A binder for this site faces a mixed chemical problem. Nonpolar side chains, which favor burial, lie among lysines, amides and an aspartate, which need polar partners if they are to give up their water. These groups are spread over both strands and loops, so each needs the appropriate chemistry at the appropriate distance.

The target is small ribosomal subunit protein uS17 from Anaeromyxobacter sp., and the binder is a nanobody of 123 residues. Nothing here has been measured: every structure and every effect on binding comes from computational prediction.

Target sequence: MERGNRKSRIGVVVSNKMAKTVVVKVERRVADPKYGKIVKRAEKYKAHDENNACQIGDKVRIVETRPMSKDKRWRIAETLEKAEV

Starting nanobody: QVQLVESGGGLVQAGGSLRLSCTASGRTSNILQFAWFRQAPGKERDRVSAINVESGRPWYHDSVKGRFTISRDNAKNTVYLQMNSLKPEDTAVYYCAAFSSSSADPFGITAYWGQGTQVTVSS

A model of the two together, with the target as the first chain:
């Protein structure tokens, strides 16, 4: 685990088709640097799900980890909400 | 925009088997995942099994692993839950769910639910 600079994000699982890997969409609010308006940005993160436990629709927290592949530098830290009704 | 109809529930003795079916209609092309949930009286609704539409990879809750099998027939937009070695603890209303991408919210997932089918396992 990184020392002193662990990053964390909260998002929703939008893909779990690959073994031990989920794609998490994280929505952020950022200021447009040219106009100063707040806009919504969304990014997709690949995260390691060791137990294949995450399902599409789950709200999860992911944490930064050492790279496990070119695209996978995050892992599931916890499931915050199961997919809602 | 997606309608789900479950069938196959009923009364069965412990050790017996049932097969649940769930047929999806409407805008089914955006469905990413089917799942079965169950809810016993006075308890929270729990996810029992799920299947990824693209990969076909199943998931099972530990309490049913080895006894239940989820499968899907792409041509019929139907998902099945084969339930073997049933126990009284499996008694619940079983709900089919579909999780689809949303064209109105490109980052959103929409869940659709059936009305549920009762499964009762007597000892």
């Amino acid at each position: 685990m990184e020392r002193g600079n662990r990053k964390s994000r909260i998002g929703v699982v939008v893909s779990n088709k690959m073994a031990k890997t989920v794609v998490v969409k994280v929505e952020r609010r950022v200021a447009d640097p040219k106009y100063g308006k707040i806009v919504k940005r969304a990014e997709k993160y690949k995260a390691h799900d060791e137990n294949n436990a995450c399902q599409i629709g789950d709200k999860v927290r992911i944490v930064e980890t050492r790279p496990m592949s070119k695209d996978k530098r995050w892992r599931i830290a916890e499931t915050l909400e199961k997919a809602e009704v | 925009q997606v309608q789900l109809v479950e069938s196959g529930g009923g009364l069965v003795q412990a050790g017996g088997s049932l097969r649940l079916s769930c047929t999806a209609s409407g805008r089914t092309s955006n469905i990413l995942q089917f799942a079965w949930f169950r809810q016993a009286p006075g308890k929270e609704r729990d996810r029992v099994s799920a299947i990824n539409v693209e990969s076909g990879r199943p998931w099972y809750h530990d309490s049913v692993k080895g006894r239940f099998t989820i499968s899907r027939d792409n041509a019929k937009n139907t998902v099945y839950l084969q339930m073997n070695s049933l126990k009284p603890e499996d008694t619940a209303v079983y709900y089919c769910a579909a999780f689809s991408s949303s064209s109105a919210d490109p980052f959103g997932i929409t869940a659709y639910w059936g009305q549920g089918t009762q499964v009762t396992v007597s000892s």

Residues are numbered sequentially along each chain, without an antibody numbering scheme. Every swap is in the binder, and each candidate is built on and compared with the running best, initially the starting nanobody.

We begin with L32Y+A50G. L32, in CDR1, rests against the target's I56, while A50, in CDR2, only grazes the target's Q55. The predicted affinity is severely compromised, and the pair is dropped. No reliable pose emerges. Tyrosine may crowd I56, or glycine may loosen CDR2, but the two effects cannot be separated here.

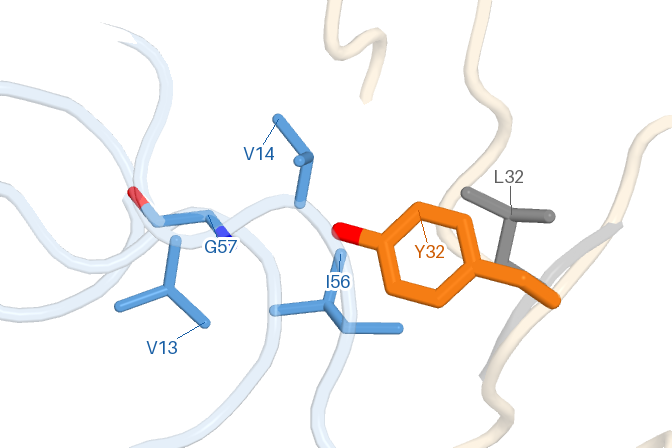
L32Y is laid onto the earlier pose near the target's V14, I56 and G57, with the old side chain gray, the new one orange and target residues blue. These views use one predicted model apiece and draw its polar contacts as dashes; the description keeps to bonds found in a majority of the models.

Next is R57K in CDR2, where arginine hydrogen bonds to the backbone of the target's N16. The predicted outcome is a large loss of binding, so R57 stays. The complex can no longer be placed with confidence. Lysine keeps the charge, which suggests that the reach or hydrogen-bond geometry of arginine's guanidinium group is what matters.

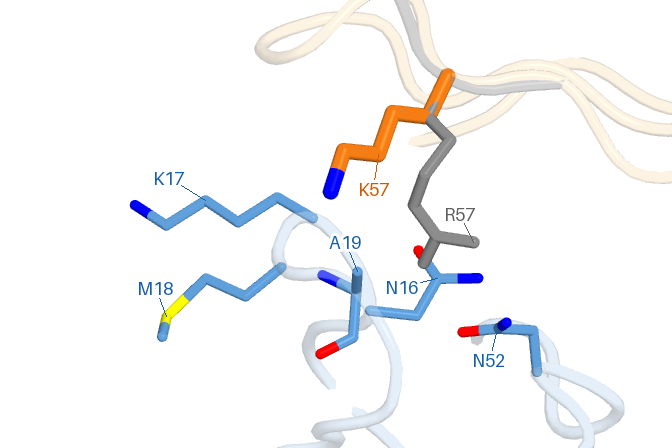
R57K is overlaid on the earlier pose beside the target's N16, K17 and A19.

E54Y changes a CDR2 glutamate that lies against the target's K17 and forms a salt bridge with it. The computed effect on binding is strongly detrimental, and the swap is discarded. With no trustworthy pose to inspect, we can only infer that a bulky, neutral ring is a poor substitute for a carboxylate beside this lysine.

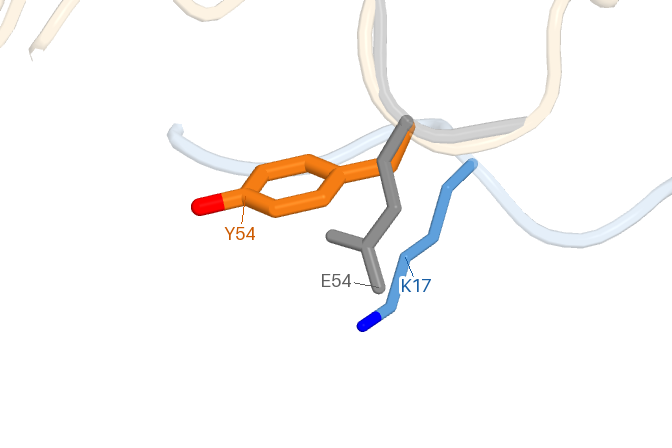
E54Y is superimposed on the earlier pose next to the target's K17.

F107D takes us to CDR3, where phenylalanine leans on the target's K25. With aspartate in place, the binder is predicted to bind better, and this candidate becomes the running best. D107 still touches K25 and also reaches the target's K44, forming a salt bridge. The gain probably comes from engaging this second lysine.

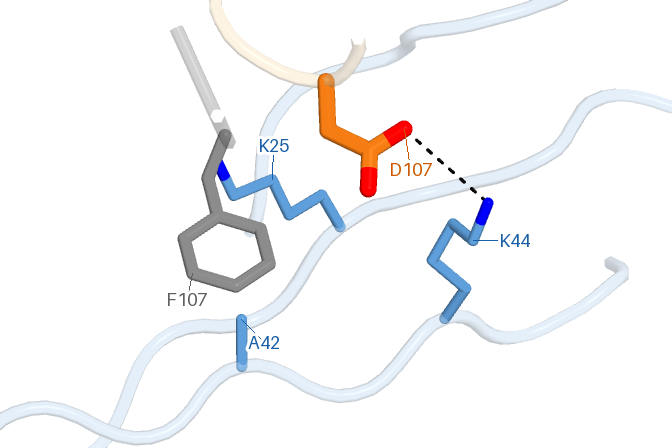
F107D is shown with the target's K25, A42 and K44.

Now consider Q33M in CDR1. The glutamine touches the target's Q55 and I56 and hydrogen bonds to the I56 backbone. In this model, the swap appears to leave the binder much worse at binding, so Q33 is retained. The pose becomes uncertain. Methionine is similar in size but has no amide, so the missing hydrogen bond is a likely cause.

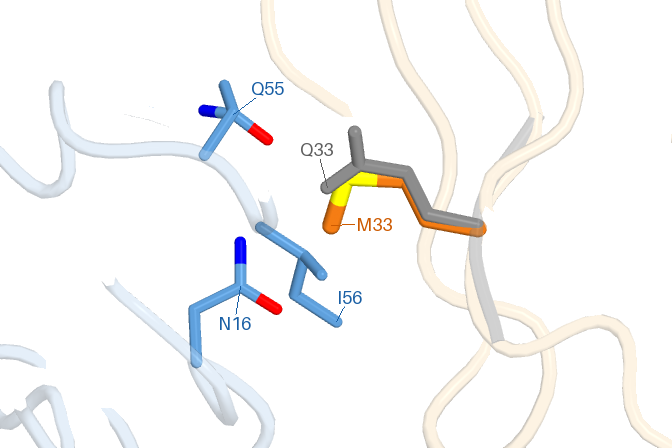
Q33M is laid onto the earlier pose near the target's N16, Q55 and I56.

D107Y+A111P alters two CDR3 positions. D107 touches the target's K25 and pairs with its K44, while A111 contacts its V85. After these swaps, the binder is expected to show rough parity in affinity with the running best, which stays as it is. Y107 keeps only the K25 contact, and P111 just brushes the target's E84. A neutral total could conceal opposing effects, so neither swap can be judged alone.

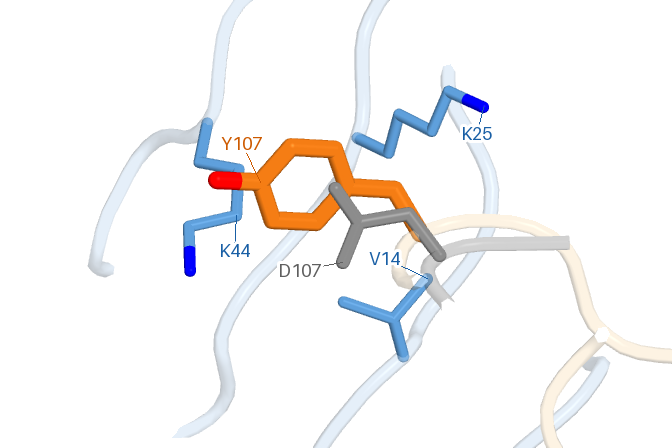
D107Y is shown among the target's V14, K25 and K44.

E54Y returns, now in the design carrying D107, where E54 still forms its salt bridge to the target's K17. The predicted affinity is again badly compromised, and the glutamate stays. No dependable pose is found. The added charge pair in CDR3 apparently cannot make up for this change in CDR2.

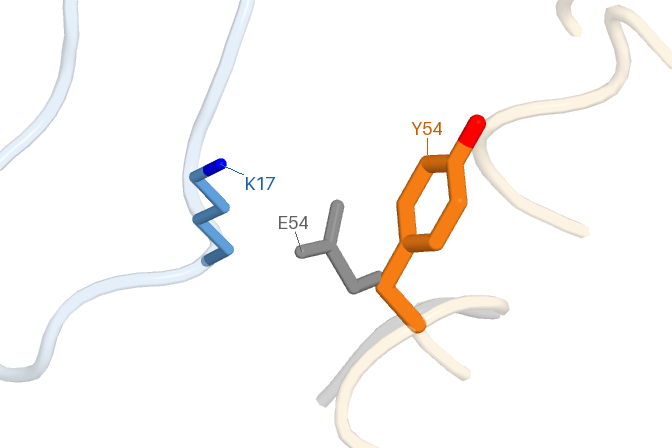
E54Y is overlaid on the pose of the D107 design beside the target's K17.

D107G removes the side chain that touches the target's K25 and bridges to its K44. The computed outcome is a large loss of binding, and D107 is kept. The model cannot settle on a binding mode. Glycine offers neither charge nor packing surface and makes the loop more flexible, any of which could contribute.

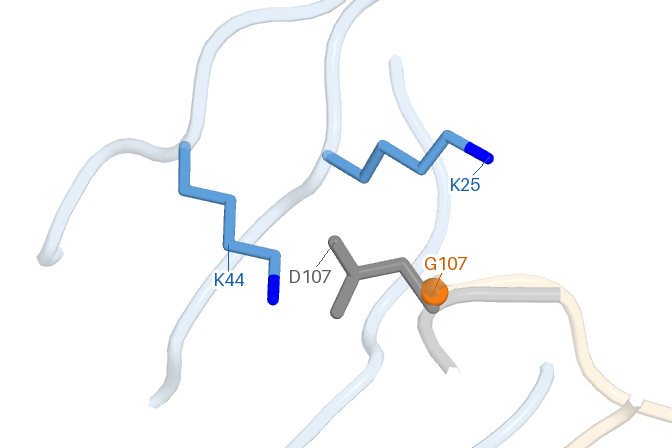
D107G is shown with the target's K25 and K44.

L32W places the largest aromatic side chain where leucine meets the target's I56. The predicted effect on binding is strongly detrimental, so leucine remains. There is no convincing pose. Since this swap stands alone, position 32 is clearly sensitive, perhaps because the indole is too large for the space.

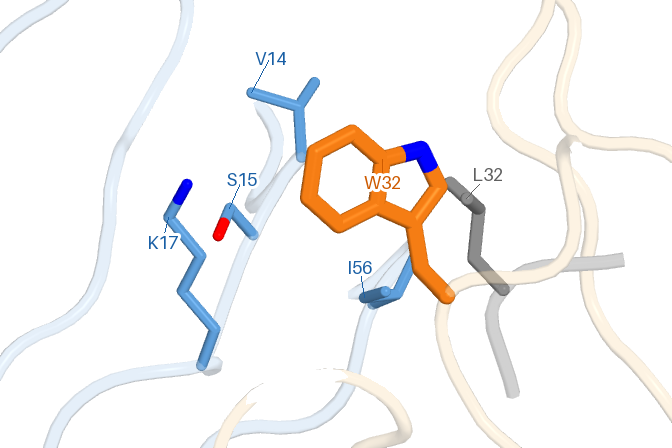
L32W is shown near the target's V14, K17 and I56.

G108N adds a side chain to a CDR3 glycine that makes only glancing contact with the target's K25. The binder is now predicted to bind better, and the candidate becomes the running best. N108 itself still only grazes K25. Elsewhere, the binder's F37 gains contact with the target's A83, and its F99 with the target's I56 and G57, while its D105 loses a salt bridge to K25. The benefit may be indirect, with a less flexible residue reseating the loop.

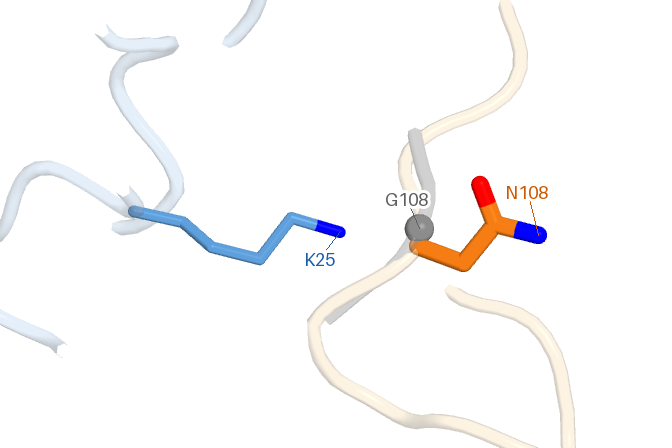
G108N is shown beside the target's K25.

L32F tries a plain phenyl ring in place of the leucine touching the target's I56. In this model, it leaves the binder far worse at binding and is set aside. Again the pose is unreliable. Every candidate with an aromatic residue here has fared similarly, suggesting that the position needs leucine's compact, branched shape as well as its hydrophobicity.

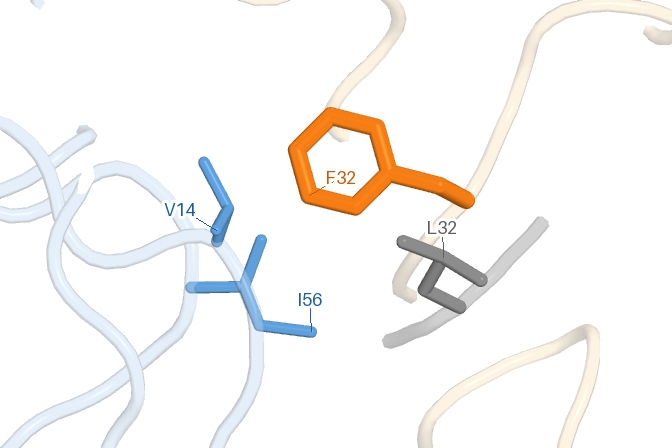
L32F is shown with the target's V14 and I56.

D107Y now comes alone, with N108 beside it. Here the aspartate touches the target's K25 and K44, with a salt bridge to K44 and a hydrogen bond from its own backbone to K25. After the swap, the binder is expected to gain affinity, and it becomes the running best. Y107 keeps the backbone bond and K44 contact and reaches the target's V14. Added nonpolar packing seems to outweigh the lost charge pair. The earlier tyrosine candidate had both G108 and P111, so either could account for its different result.

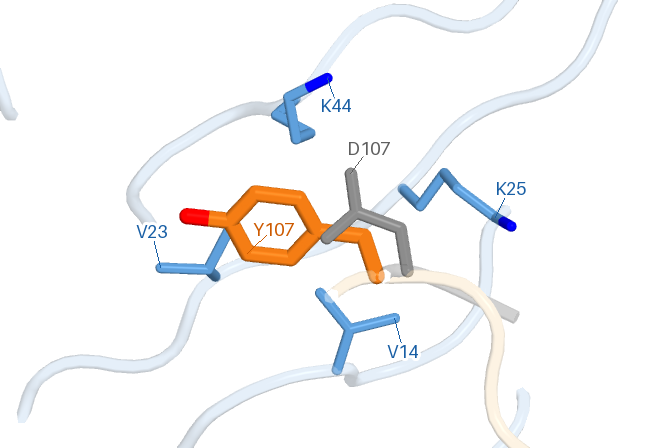
D107Y is shown with the target's V14, V23, K25 and K44.

Y107F removes only the hydroxyl from a residue that touches the target's V14 and K44 and bonds through its backbone to K25. The predicted affinity is compromised, so tyrosine stays. F107 keeps all these contacts, and the binder's A111 even gains one with the target's V85. The contacts do not explain the loss, though a polar tip may be more comfortable near lysines.

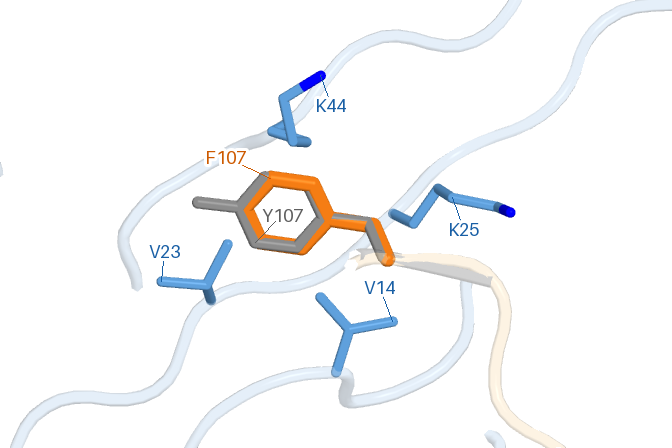
Y107F is shown among the target's V14, V23, K25 and K44.

S55T+F99W combines swaps in CDR2 and CDR3. S55 skims the target's K17, while F99 contacts its I56, G57, A83 and V85. The predicted outcome is a gain in binding, and both swaps enter the running best. T55 now sits against K17. W99 keeps I56 and A83 and hydrogen bonds to the V85 backbone, presumably through its indole NH. The binder's R57 and I109 lose contact with the target's A19 and V85, respectively. Either swap, or both, could supply the gain.

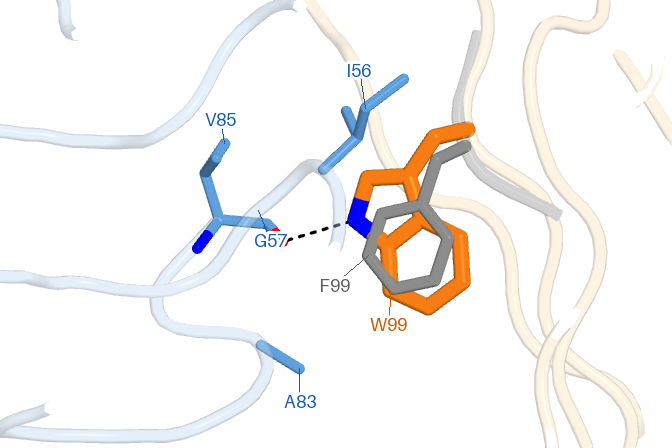
F99W is shown with the target's I56, G57, A83 and V85.

Y107Q puts a flexible amide in place of the ring that spans the target's V14 and K44. The computed effect on binding is detrimental, and Y107 is retained. Q107 preserves the K44 contact and the backbone bond to K25 but loses V14. Taken with the phenylalanine result, this suggests that the position benefits from ring and polar group together.

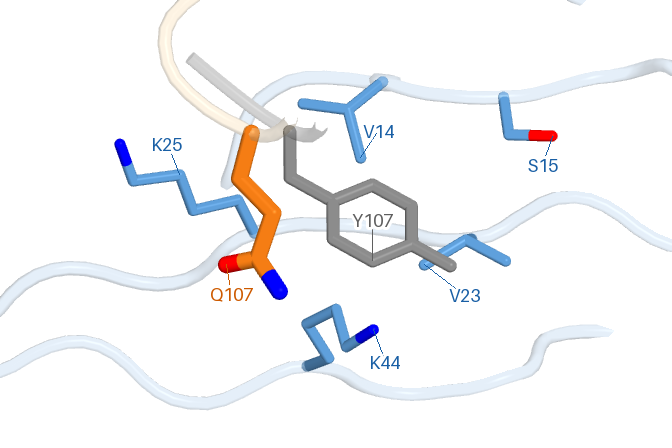
Y107Q is shown near the target's V14, K25 and K44.

N108E introduces a negative charge where asparagine lightly touches the target's K25. With glutamate in place, the binder is predicted to bind worse, so N108 stays. E108 forms no salt bridge and still only skims K25. The binder's W99 gains contact with the target's G57, but Y107 loses its backbone bond to K25. Position 108 again seems to act through the arrangement of the loop.

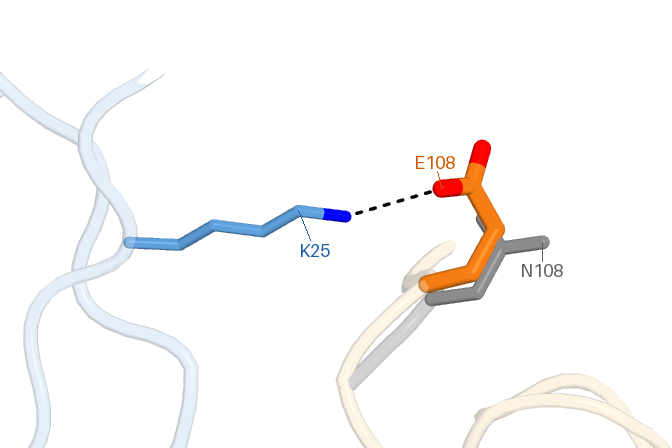
N108E is shown beside the target's K25.

Q33F+I109W enlarges two residues that meet the target's I56. Q33 bonds to its backbone and also touches the target's Q55, while I109, in CDR3, also touches the target's V14. In this model, the pair leaves the binder much worse at binding and is rejected. No credible pose results. Losing the amide would fit the Q33M result, but crowding by either ring is also possible.

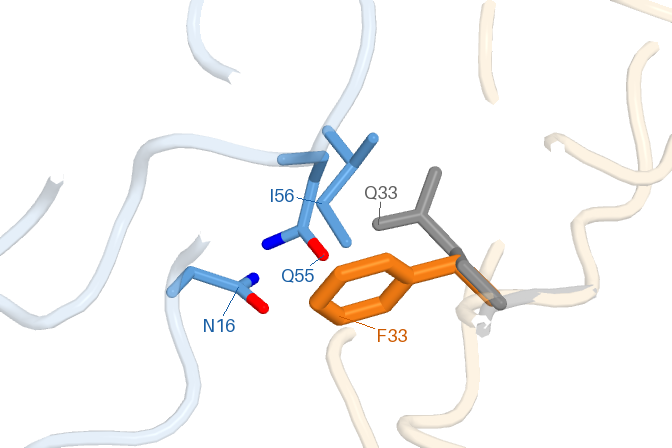
Q33F is laid onto the earlier pose near the target's N16, Q55 and I56.

N52V changes the binder's CDR2 asparagine, which hydrogen bonds to the target's N16. After this swap, a large loss in affinity is expected, so the asparagine is kept. V52 contacts the target's K17 but cannot make the side-chain hydrogen bond. A small nonpolar contact is apparently poor compensation.

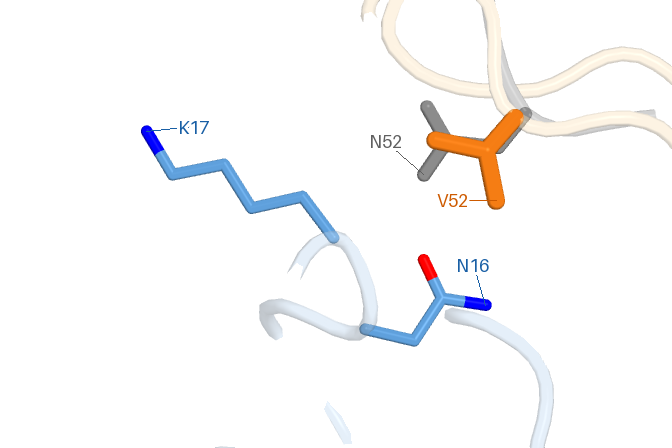
N52V is shown with the target's N16 and K17.

W99S shrinks the residue that contacts the target's I56 and A83 and bonds to the V85 backbone. The predicted affinity is severely compromised, and W99 stays. S99 retains only I56, although the binder's A111 picks up contact with V85. Serine is probably too short to span this surface, in keeping with the better results for both phenylalanine and tryptophan.

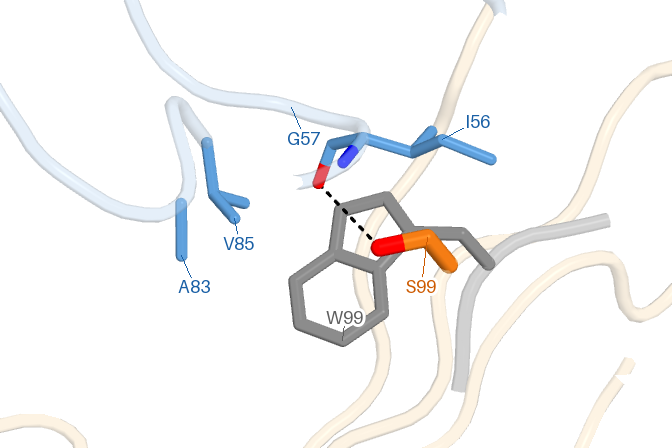
W99S is shown with the target's I56, G57, A83 and V85.

The best design overall is therefore the one reached with S55T+F99W. It differs from the start by S55T+F99W+F107Y+G108N, has a confidently modelled interface, and is predicted to bind far better than the starting nanobody.

Final nanobody: QVQLVESGGGLVQAGGSLRLSCTASGRTSNILQFAWFRQAPGKERDRVSAINVETGRPWYHDSVKGRFTISRDNAKNTVYLQMNSLKPEDTAVYYCAAWSSSSADPYNITAYWGQGTQVTVSS

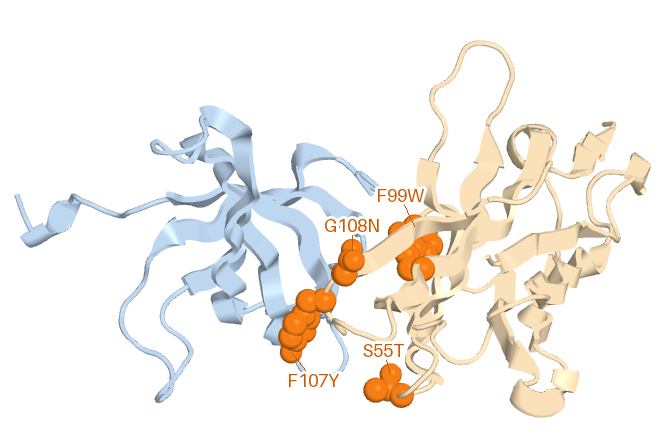
The final complex is shown with the target pale blue, the binder pale orange and the side chains that differ from the start as orange spheres.

What does this target want from a binder? Around its V14, I56 and A83, the predictions favor nonpolar packing matched to the space: leucine at binder position 32, a large aromatic at 99 and tyrosine at 107, which also reaches the target's K44. I109 joins this patch, though it was never changed alone. Asparagine at 108 appears to help by positioning CDR3.

The predictions also favor keeping the binder's specific hydrogen bonds: Q33 to the target's I56 backbone, N52 to its N16, and R57 to the N16 backbone. Beside the target's K17, glutamate is preferred to tyrosine at 54, although its salt bridge is not evident in the final model, and T55 is supported only in combination with W99. The binder's framework adds untested salt bridges, from D46 to the target's K82 and from R47 to its D58.

The swaps to avoid, on these predictions, are aromatic rings at 32, nonpolar replacements for the amides at 33 and 52, lysine at 57, and very small residues at 99 or 107. Nor does a nearby target lysine guarantee that an acid will help: glutamate at 108 finds no salt bridge, and aspartate at 107 is surpassed by tyrosine once N108 is present.